The target is a cyclophilin-like domain-containing protein from the Terrabacteria group.

Target sequence: MNNAKVKVTVNGSTVLSAQWEDNATAKALLKKMPFTIKMSNLYGREMCHRFGGGSLPVKASQNKDYAVGDISYWPPLGSLVILYGQNGEVFEQVSIGHIEDDIRFFSGMPEATILFETVKES

Starting minibinder sequence: MSAAERALEAVLAAMRSGAPRSRTEFDVEVEGKRLHVRVTKKGKRVFLSFPDSGHEFNMVATFHIYASTREEQLEVVDAILKYVAQ

In silico complex, binder last:
């Protein structure tokens, strides 16, 4: 099992740590790292970036719960989302990773520039 | 009426319905391919599903997360249909 760790830097200043999943979609994102995207705050619940439908390989997606801190991908629009607010919703997603730091500070940000990069060990 | 409009109207009709359960099925054409579409209400949840491929989307949650306006709802449904059709 791949136990990849990812550094998530918000607006060049706030550094977060994420555990990464070992599925085809999550691995494809690892191969793109380091990358920077602008994410928009949607519905008081998530930061979202749309890569576009068909942008990443998907083996399976499932309707399931999420936890605050989860990073998910929604295949129809290629949406990468960071879920910072809980509403008990169940929706179709591919699990990408999980940020263990407190991320509820996103609620006050209309948008953020976010850098994703692998953590190198030496 | 586009495929996306037809599917969206079926989803919204199911959401507005007072019935505890319902099922509506129809075919649409998306990029030259025929899709069999099923809209199922189960209590407060409404599902847009595609029996031939096995895809299923919880539309109440999907709209709550990704779409607040009719235009956004249409975009989301169109994206779902195109994703399933590929």
């Amino acid at each position: 099992m791949n136990n990849a760790k990812v550094k998530v830097t918000v607006n060049g200043s706030t550094v977060l740590s994420a555990q990464w999943e070992d599925n085809a979609t999550a691995k494809a994102l690892l191969k793109k790292m380091p990358f920077t995207i602008k994410m928009s705050n949607l519905y008081g619940r998530e930061m979202c970036h749309r890569f576009g439908g068909g942008s990443l390989p998907v083996k399976a997606s499932q309707n399931k719960d999420y936890a605050v801190g989860d990073i998910s991908y929604w295949p129809p629009l290629g949406s990468l989302v960071i879920l910072y607010g809980q509403n008990g919703e169940v929706f179709e997603q591919v699990s990408i990773g999980h940020i263990e730091d407190d991320i509820r500070f996103f609620s006050g940000m209309p948008e953020a520039t976010i850098l994703f990069e692998t953590v190198k060990e030496s | 009426m586009s495929a996306a409009e037809r599917a969206l109207e079926a989803v919204l009709a199911a959401m507005r319905s007072g019935a505890p359960r319902s099922r509506t099925e129809f075919d649409v054409e998306v990029e030259g391919k025929r899709l069999h579409v099923r809209v199922t209400k189960k209590g407060k949840r409404v599902f847009l599903s595609f029996p031939d491929s096995g895809h299923e989307f919880n539309m109440v949650a999907t709209f709550h997360i990704y779409a607040s306006t009719r235009e956004e709802q249409l975009e989301v449904v169109d994206a779902i249909l195109k994703y399933v059709a590929q």

All the structures and binding outcomes we discuss are computational predictions, not measurements.

## Round 1

We begin with F57->Y + A61->L. On the binder's fourth strand, F57 rests against target W74, P76 and E92, while A61, in its second helix, touches target E89. The variant is predicted to show much stronger binding than the starting design, so it becomes our incumbent, the design we build on.

Y57 keeps the ring's contacts and adds a hydrogen bond to target E92, and L61 reaches target Y43. Binder H55 and Y83 gain hydrogen bonds to target E92 and S61, respectively, while binder N58 and H64 lose theirs to target V90 and E89. The added hydroxyl and the larger nonpolar surface may both help.

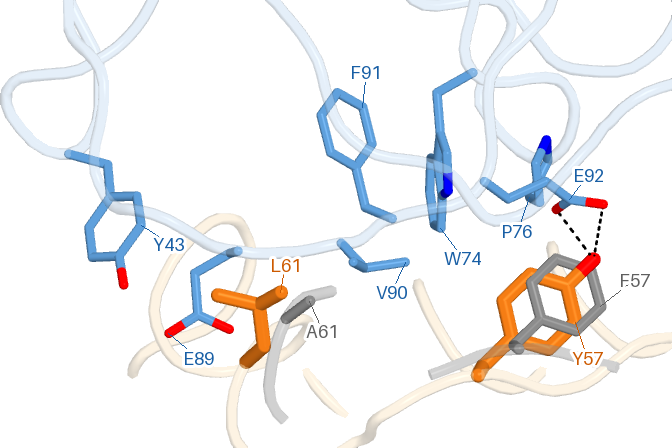
F57->Y + A61->L, with old side chains gray, new ones orange, and target residues, including Y43, W74 and E92, blue. These views use one predicted model apiece and draw its polar contacts as dashes; the discussion ignores those that don't recur across predictions.

## Round 2

Next comes I65->L + V76->M. Binder I65, in the second helix, leans on target Y43, and V76, in the third, grazes target W74 and L77. When we assess binding to the target, the prediction is far weaker than for the incumbent.

L65 adds a backbone hydrogen bond to target Y43, and M76 meets its neighbors more fully. But binder L61 and H64 lose target Y43, and binder Y66 loses target W74, suggesting that local gains disturb the wider fit.

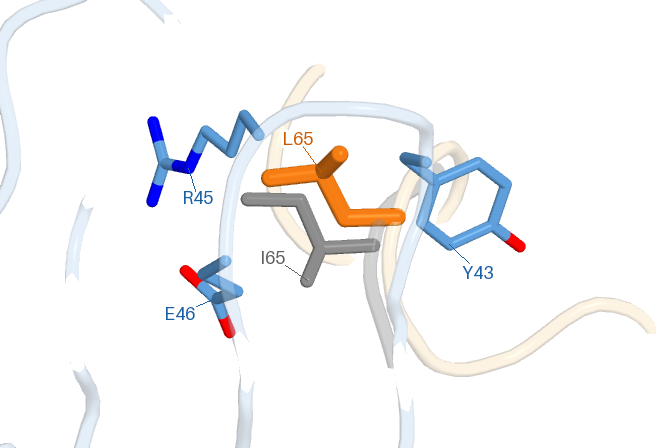
I65->L beside target Y43, R45 and E46.

## Round 3

V76->T + I80->M changes the binder's third helix, where V76 skims target W74 and L77 and I80 sits against target W74 and P76. This variant should bind far less tightly than the incumbent, according to the prediction.

No reliable binding arrangement emerges. Perhaps polar threonine or flexible methionine fits this nonpolar patch poorly.

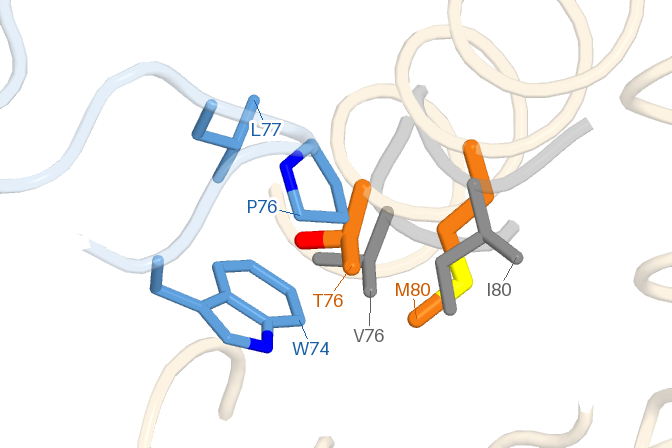
V76->T + I80->M with target W74, P76 and L77.

## Round 4

Y57->F + Y66->Q replaces two binder tyrosines. Y57 hydrogen-bonds to target E92, while Y66, in the second helix, bonds to target E46 and lies against R50, W74 and L77. The variant is expected to show much weaker binding than the incumbent.

F57 retains its packing but loses the hydrogen bond, and Q66 makes only a hydrogen bond to target R50. Losing a hydroxyl at one site and aromatic packing at the other could each be costly.

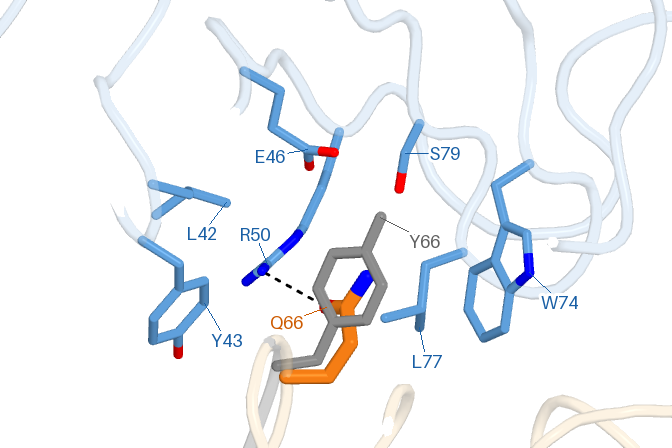
Y66->Q among target E46, R50, W74 and L77.

## Round 5

Y57->I + Y66->R takes the same two binder rings, both of which touch target W74. Assessed against the target, the variant is predicted to bind far less strongly than the incumbent.

Its placement is uncertain, so we can only infer that branched isoleucine and charged arginine, taken together, substitute poorly for two flat rings.

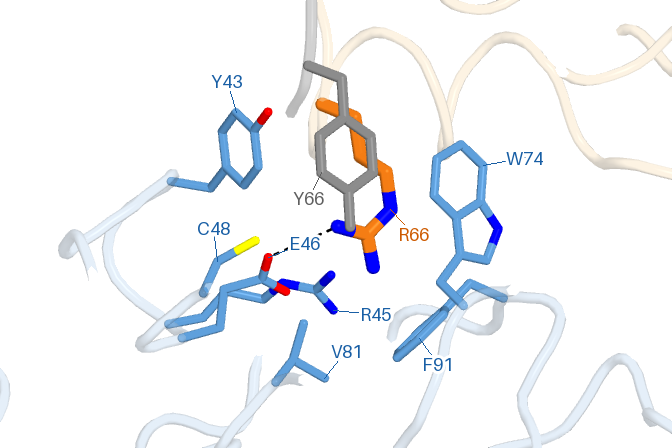
Y66->R near target R45, E46 and W74.

## Round 6

Now consider E56->V + L61->Y. Binder E56, on the fourth strand, makes a backbone hydrogen bond to target N63, and L61 contacts target Y43 and E89. The modelled variant should bind less tightly than the incumbent.

V56 preserves the backbone bond. Y61 leaves target Y43, hydrogen-bonds to target R45 and lies against R45, E89 and F91. Leucine's contact with Y43 may be worth more than these new ones, though the valine could also contribute.

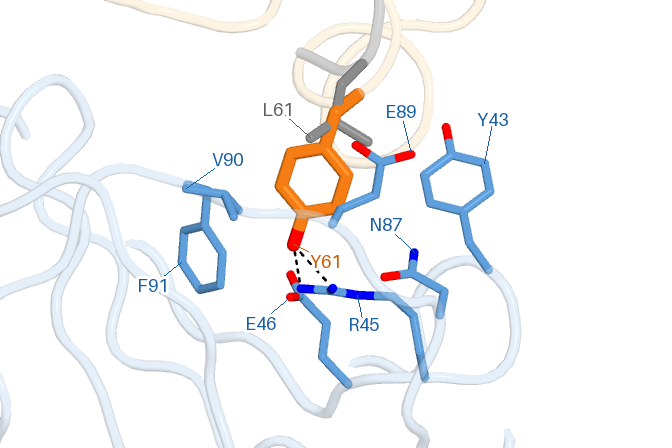
L61->Y with target Y43, R45, E89 and F91.

## Round 7

With Y57->F + Y83->R, we change the binder tyrosine bonded to target E92 and another, in the third helix, that bonds to target S61 and covers P75 and P76. Binding is expected to fall far below the incumbent's.

The new contacts cannot be assigned with confidence. Aromatic rings often stack well on prolines, so arginine may sacrifice that packing, while phenylalanine lacks the hydroxyl for target E92.

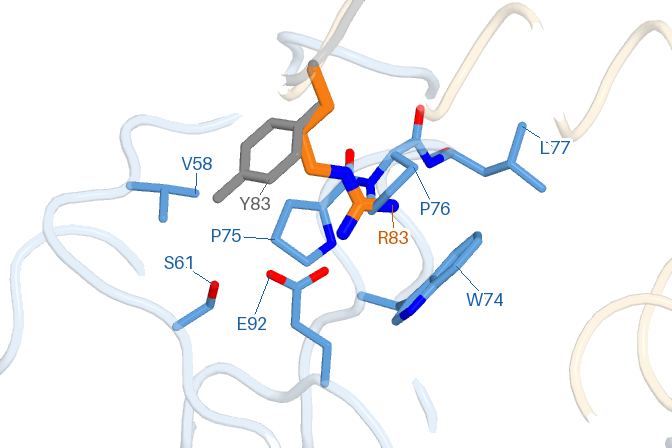
Y83->R, laid onto the incumbent's pose, near target S61, P75 and P76.

## Round 8

In N58->S + I80->V, both binder side chains shrink. N58, on the fourth strand, only brushes target E89, whereas I80 presses against target W74 and P76. Here the computed binding is much weaker than the incumbent's.

We get no dependable structure of the complex. Valine may be too short to fill isoleucine's space, but we cannot rule out the serine.

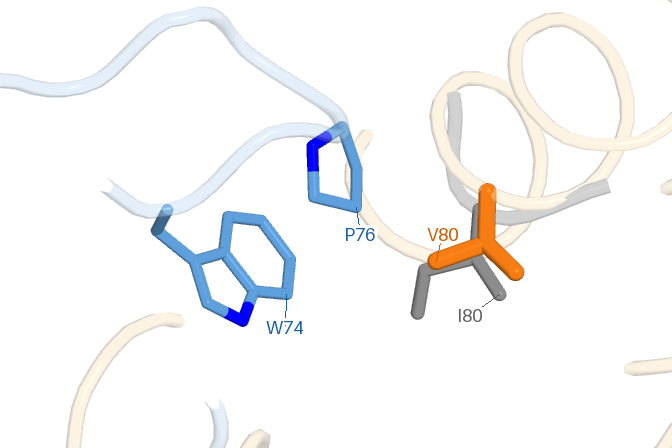
I80->V beside target W74 and P76.

## Round 9

I65->L + Y83->R recombines two mutations, at binder residues touching target Y43 and the target's P75 and P76, respectively. By prediction, this variant should hold the target far less tightly than the incumbent.

Its position is unresolved. Altered branching at 65 and the missing ring at 83 are both plausible causes.

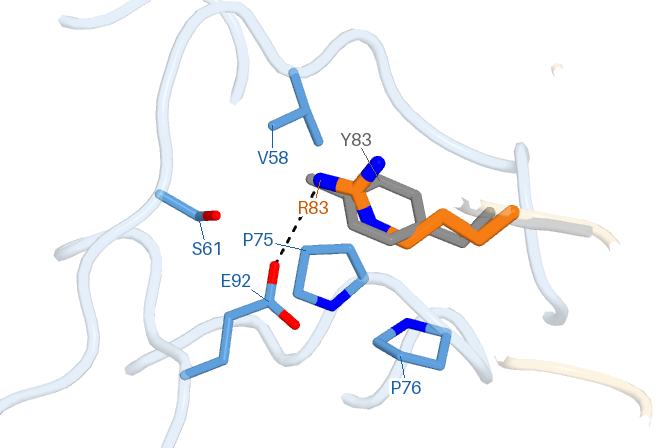
Y83->R with target V58, S61, P75 and P76.

## Round 10

We turn to H55->Y + Y83->R. Binder H55, on the fourth strand, hydrogen-bonds to target E92, and Y83 does so to target S61. The variant is predicted to show much weaker binding than the incumbent.

There are no trustworthy contacts to inspect. Y83->R has now fared badly with three different partners, which casts suspicion on it without isolating it.

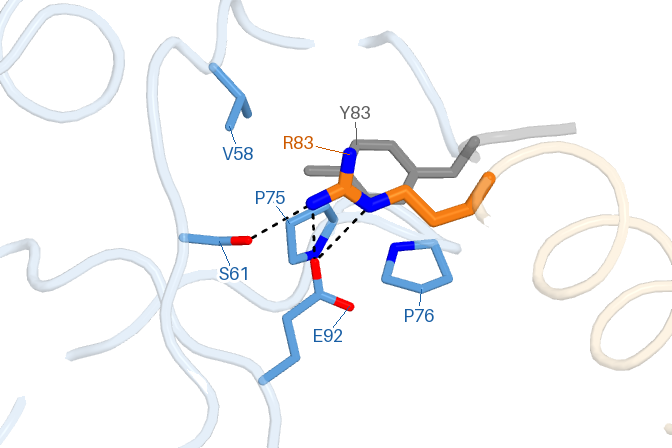
Y83->R near target S61, P75, P76 and E92.

## Round 11

Y66->F + Y83->I removes two binder hydroxyls, from residues bonded to target E46 and S61, respectively. On assessment, the variant is predicted to bind far less strongly than the incumbent.

The complex is too uncertain to read, but the result suggests that nonpolar bulk alone cannot serve at both positions.

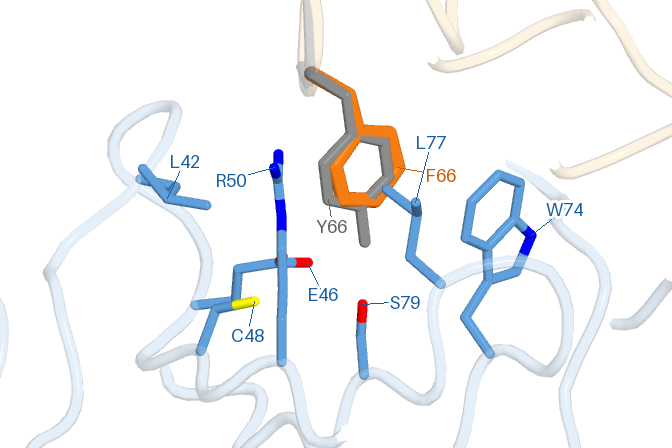
Y66->F, laid onto the incumbent's pose, among target E46, R50, W74 and L77.

## Round 12

H55->K + I65->V alters the binder histidine bonded to target E92 and the isoleucine against target Y43. Our prediction is that it should bind much less tightly than the incumbent.

Yet K55 forms a salt bridge with target E92 and a hydrogen bond to S61, and V65 touches target L42 and Y43. Binder Y83 loses its own bond to target S61, perhaps displaced by the lysine, but the contacts do not readily explain so large a drop.

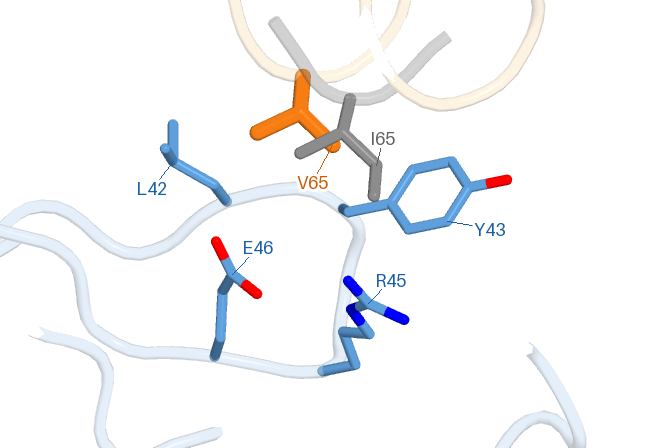
I65->V beside target L42 and Y43.

## Round 13

Next is E56->G + A79->V. Binder E56 has its backbone bond to target N63, and A79, in the third helix, nestles against target P76 and L77. The predicted result is far weaker binding than the incumbent's.

No convincing arrangement appears. Glycine might loosen the strand, while valine, bulkier and less suited to helices than alanine, might crowd the interface.

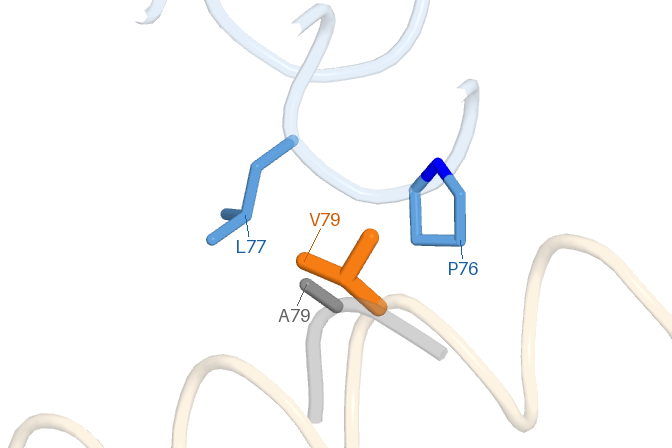
A79->V with target P76 and L77.

## Round 14

In Y57->R + H64->F, binder Y57 starts against target W74, P76 and E92, and H64, in the second helix, against target Y43. Binding to the target is computed to be far weaker than the incumbent's.

Arginine could in principle pair with target E92, but we have no credible geometry showing it. Losing the ring at 57 is one possible explanation.

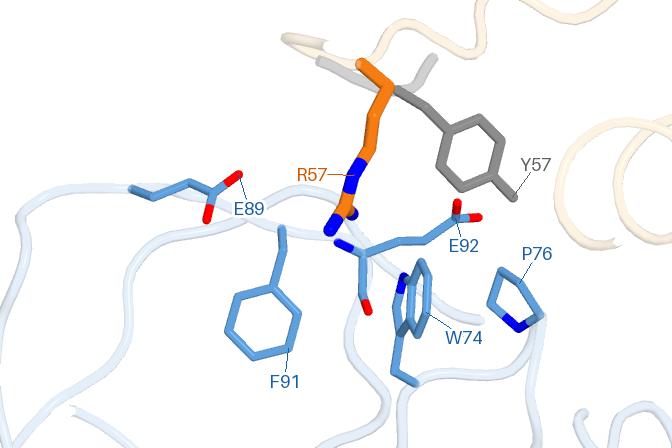
Y57->R near target W74, P76 and E92.

## Round 15

L61->A + Y66->R restores the binder's original alanine where leucine touches target Y43 and E89, and replaces the tyrosine contacting target E46, R50, W74 and L77. The modelled variant should bind far less tightly than the incumbent.

A61 keeps only target E89, and R66 only target W74. Binder H55 and Y83 lose their hydrogen bonds, and H64 leaves target Y43. New contacts from binder N58 and I65 apparently cannot compensate.

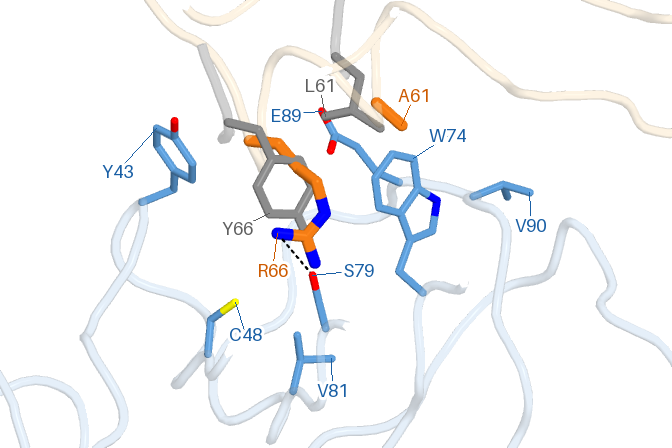
L61->A + Y66->R with target Y43, W74, S79 and E89.

## Round 16

We come to T24->V + H64->L. T24, on the binder's first strand, has no consistent contact with the target, while H64 lies against target Y43. The variant is expected to show much stronger binding than the incumbent, and takes its place with both mutations.

V24 still lacks a consistent contact, and L64 still meets target Y43, so the contacts do not explain the gain. Leucine may suit that aromatic surface better than polar histidine, and valine may stabilize the strand, but we cannot divide the credit.

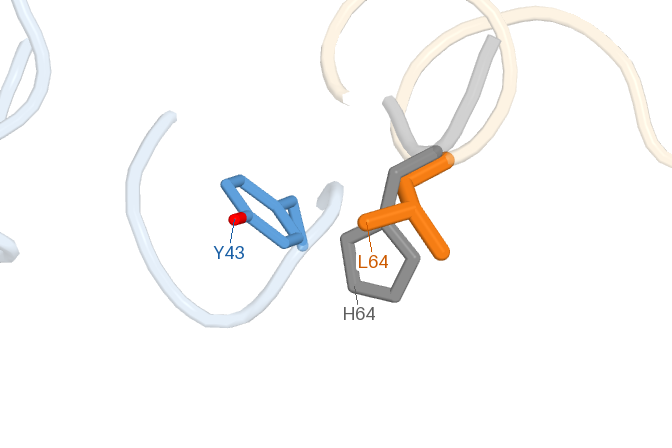
H64->L beside target Y43.

## Round 17

N58->D + Y66->R starts from this new incumbent. Binder N58 lightly touches target E89, and Y66 now rests on target W74, L77 and S79, hydrogen-bonding to S79. Assessed against the target, the variant is predicted to bind far less strongly than the incumbent.

Its placement is unreliable. Aspartate may repel target E89, and arginine again removes a ring that appears to suit this site.

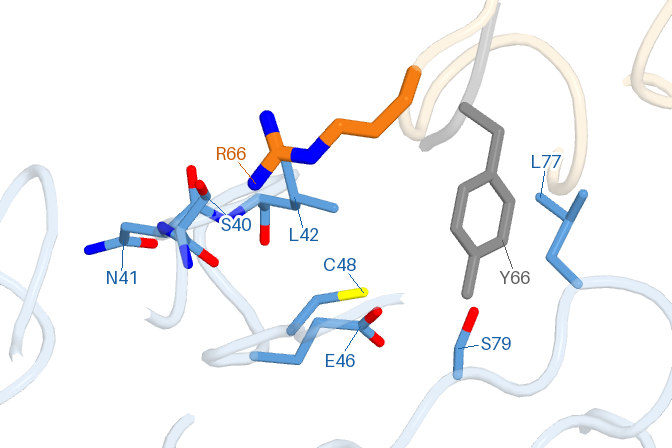
Y66->R, laid onto the incumbent's pose, near target E46, L77 and S79.

## Round 18

Y57->V + I65->Y removes the binder ring touching target W74, P76 and E92, and adds one where isoleucine meets target L42 and Y43. By prediction, it should bind much less tightly than the incumbent.

Without a settled structure, we can only suggest that valine leaves a gap or that tyrosine crowds its neighbors.

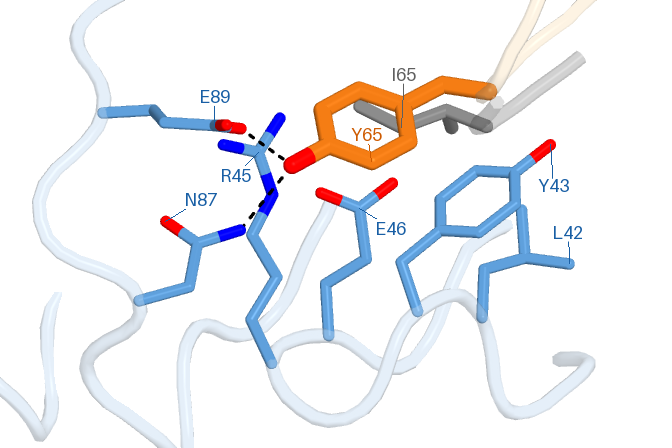
I65->Y among target L42, Y43, R45 and E46.

## Round 19

Y66->R + I80->L changes two binder residues that share target W74, with Y66 also bonded to target S79 and I80 touching target P76. The variant is expected to show far weaker binding than the incumbent.

The new contacts remain uncertain. Every variant carrying R66 has fared poorly, which points to the lost tyrosine, though leucine's different shape may also matter.

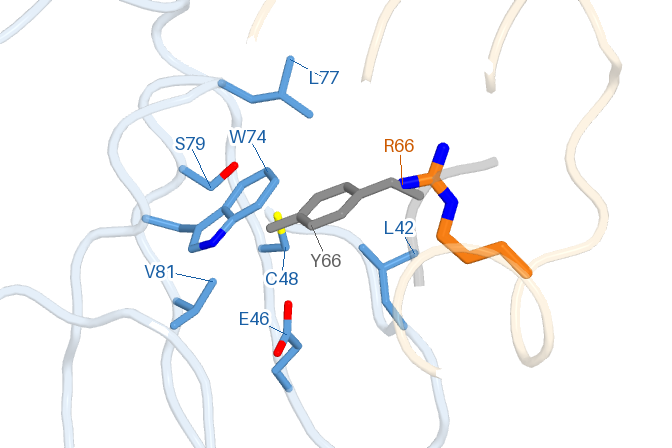
Y66->R, laid onto the incumbent's pose, with target W74, L77 and S79.

## What this target wants

The best design comes from round 16. It carries T24->V + F57->Y + A61->L + H64->L and is predicted to bind far more strongly than the start, with a confidently modelled interface.

Final sequence: MSAAERALEAVLAAMRSGAPRSRVEFDVEVEGKRLHVRVTKKGKRVFLSFPDSGHEYNMVLTFLIYASTREEQLEVVDAILKYVAQ

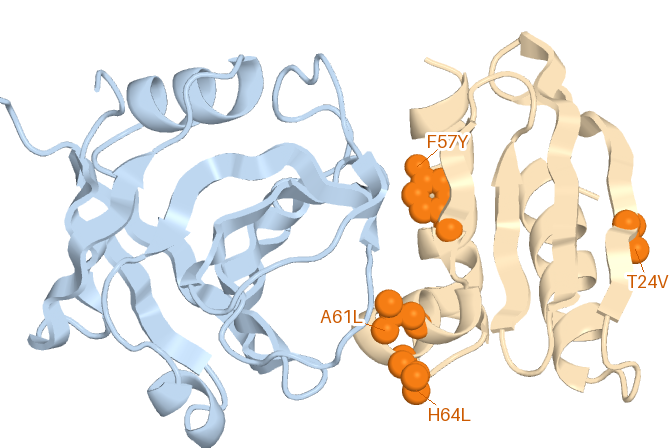
The whole final complex, with the target pale blue, the binder pale orange and side chains that differ from the start as orange spheres.

The predictions favor a binder that covers two largely nonpolar patches. Around target W74, P75, P76 and L77, binder tyrosines combine ring packing with hydrogen bonds: Y57 to target E92, Y66 to target S79, and Y83 to target S61. Binder T62, small A79 and branched I80 complete that surface. At target Y43, the predictions favor the aliphatic side chains of binder L61, L64 and I65. Binder H55 adds a hydrogen bond to target E92, and binder E56 a backbone bond to target N63.

Because the mutations come in pairs, each single-position preference is an inference. With that caution, the predictions argue against replacing the three tyrosines, whether with charged, aliphatic or hydroxyl-free aromatic side chains, and against reshaping binder I65 or I80, even conservatively. They also favor preserving the existing fit over adding a hydrogen bond or salt bridge at the expense of established contacts.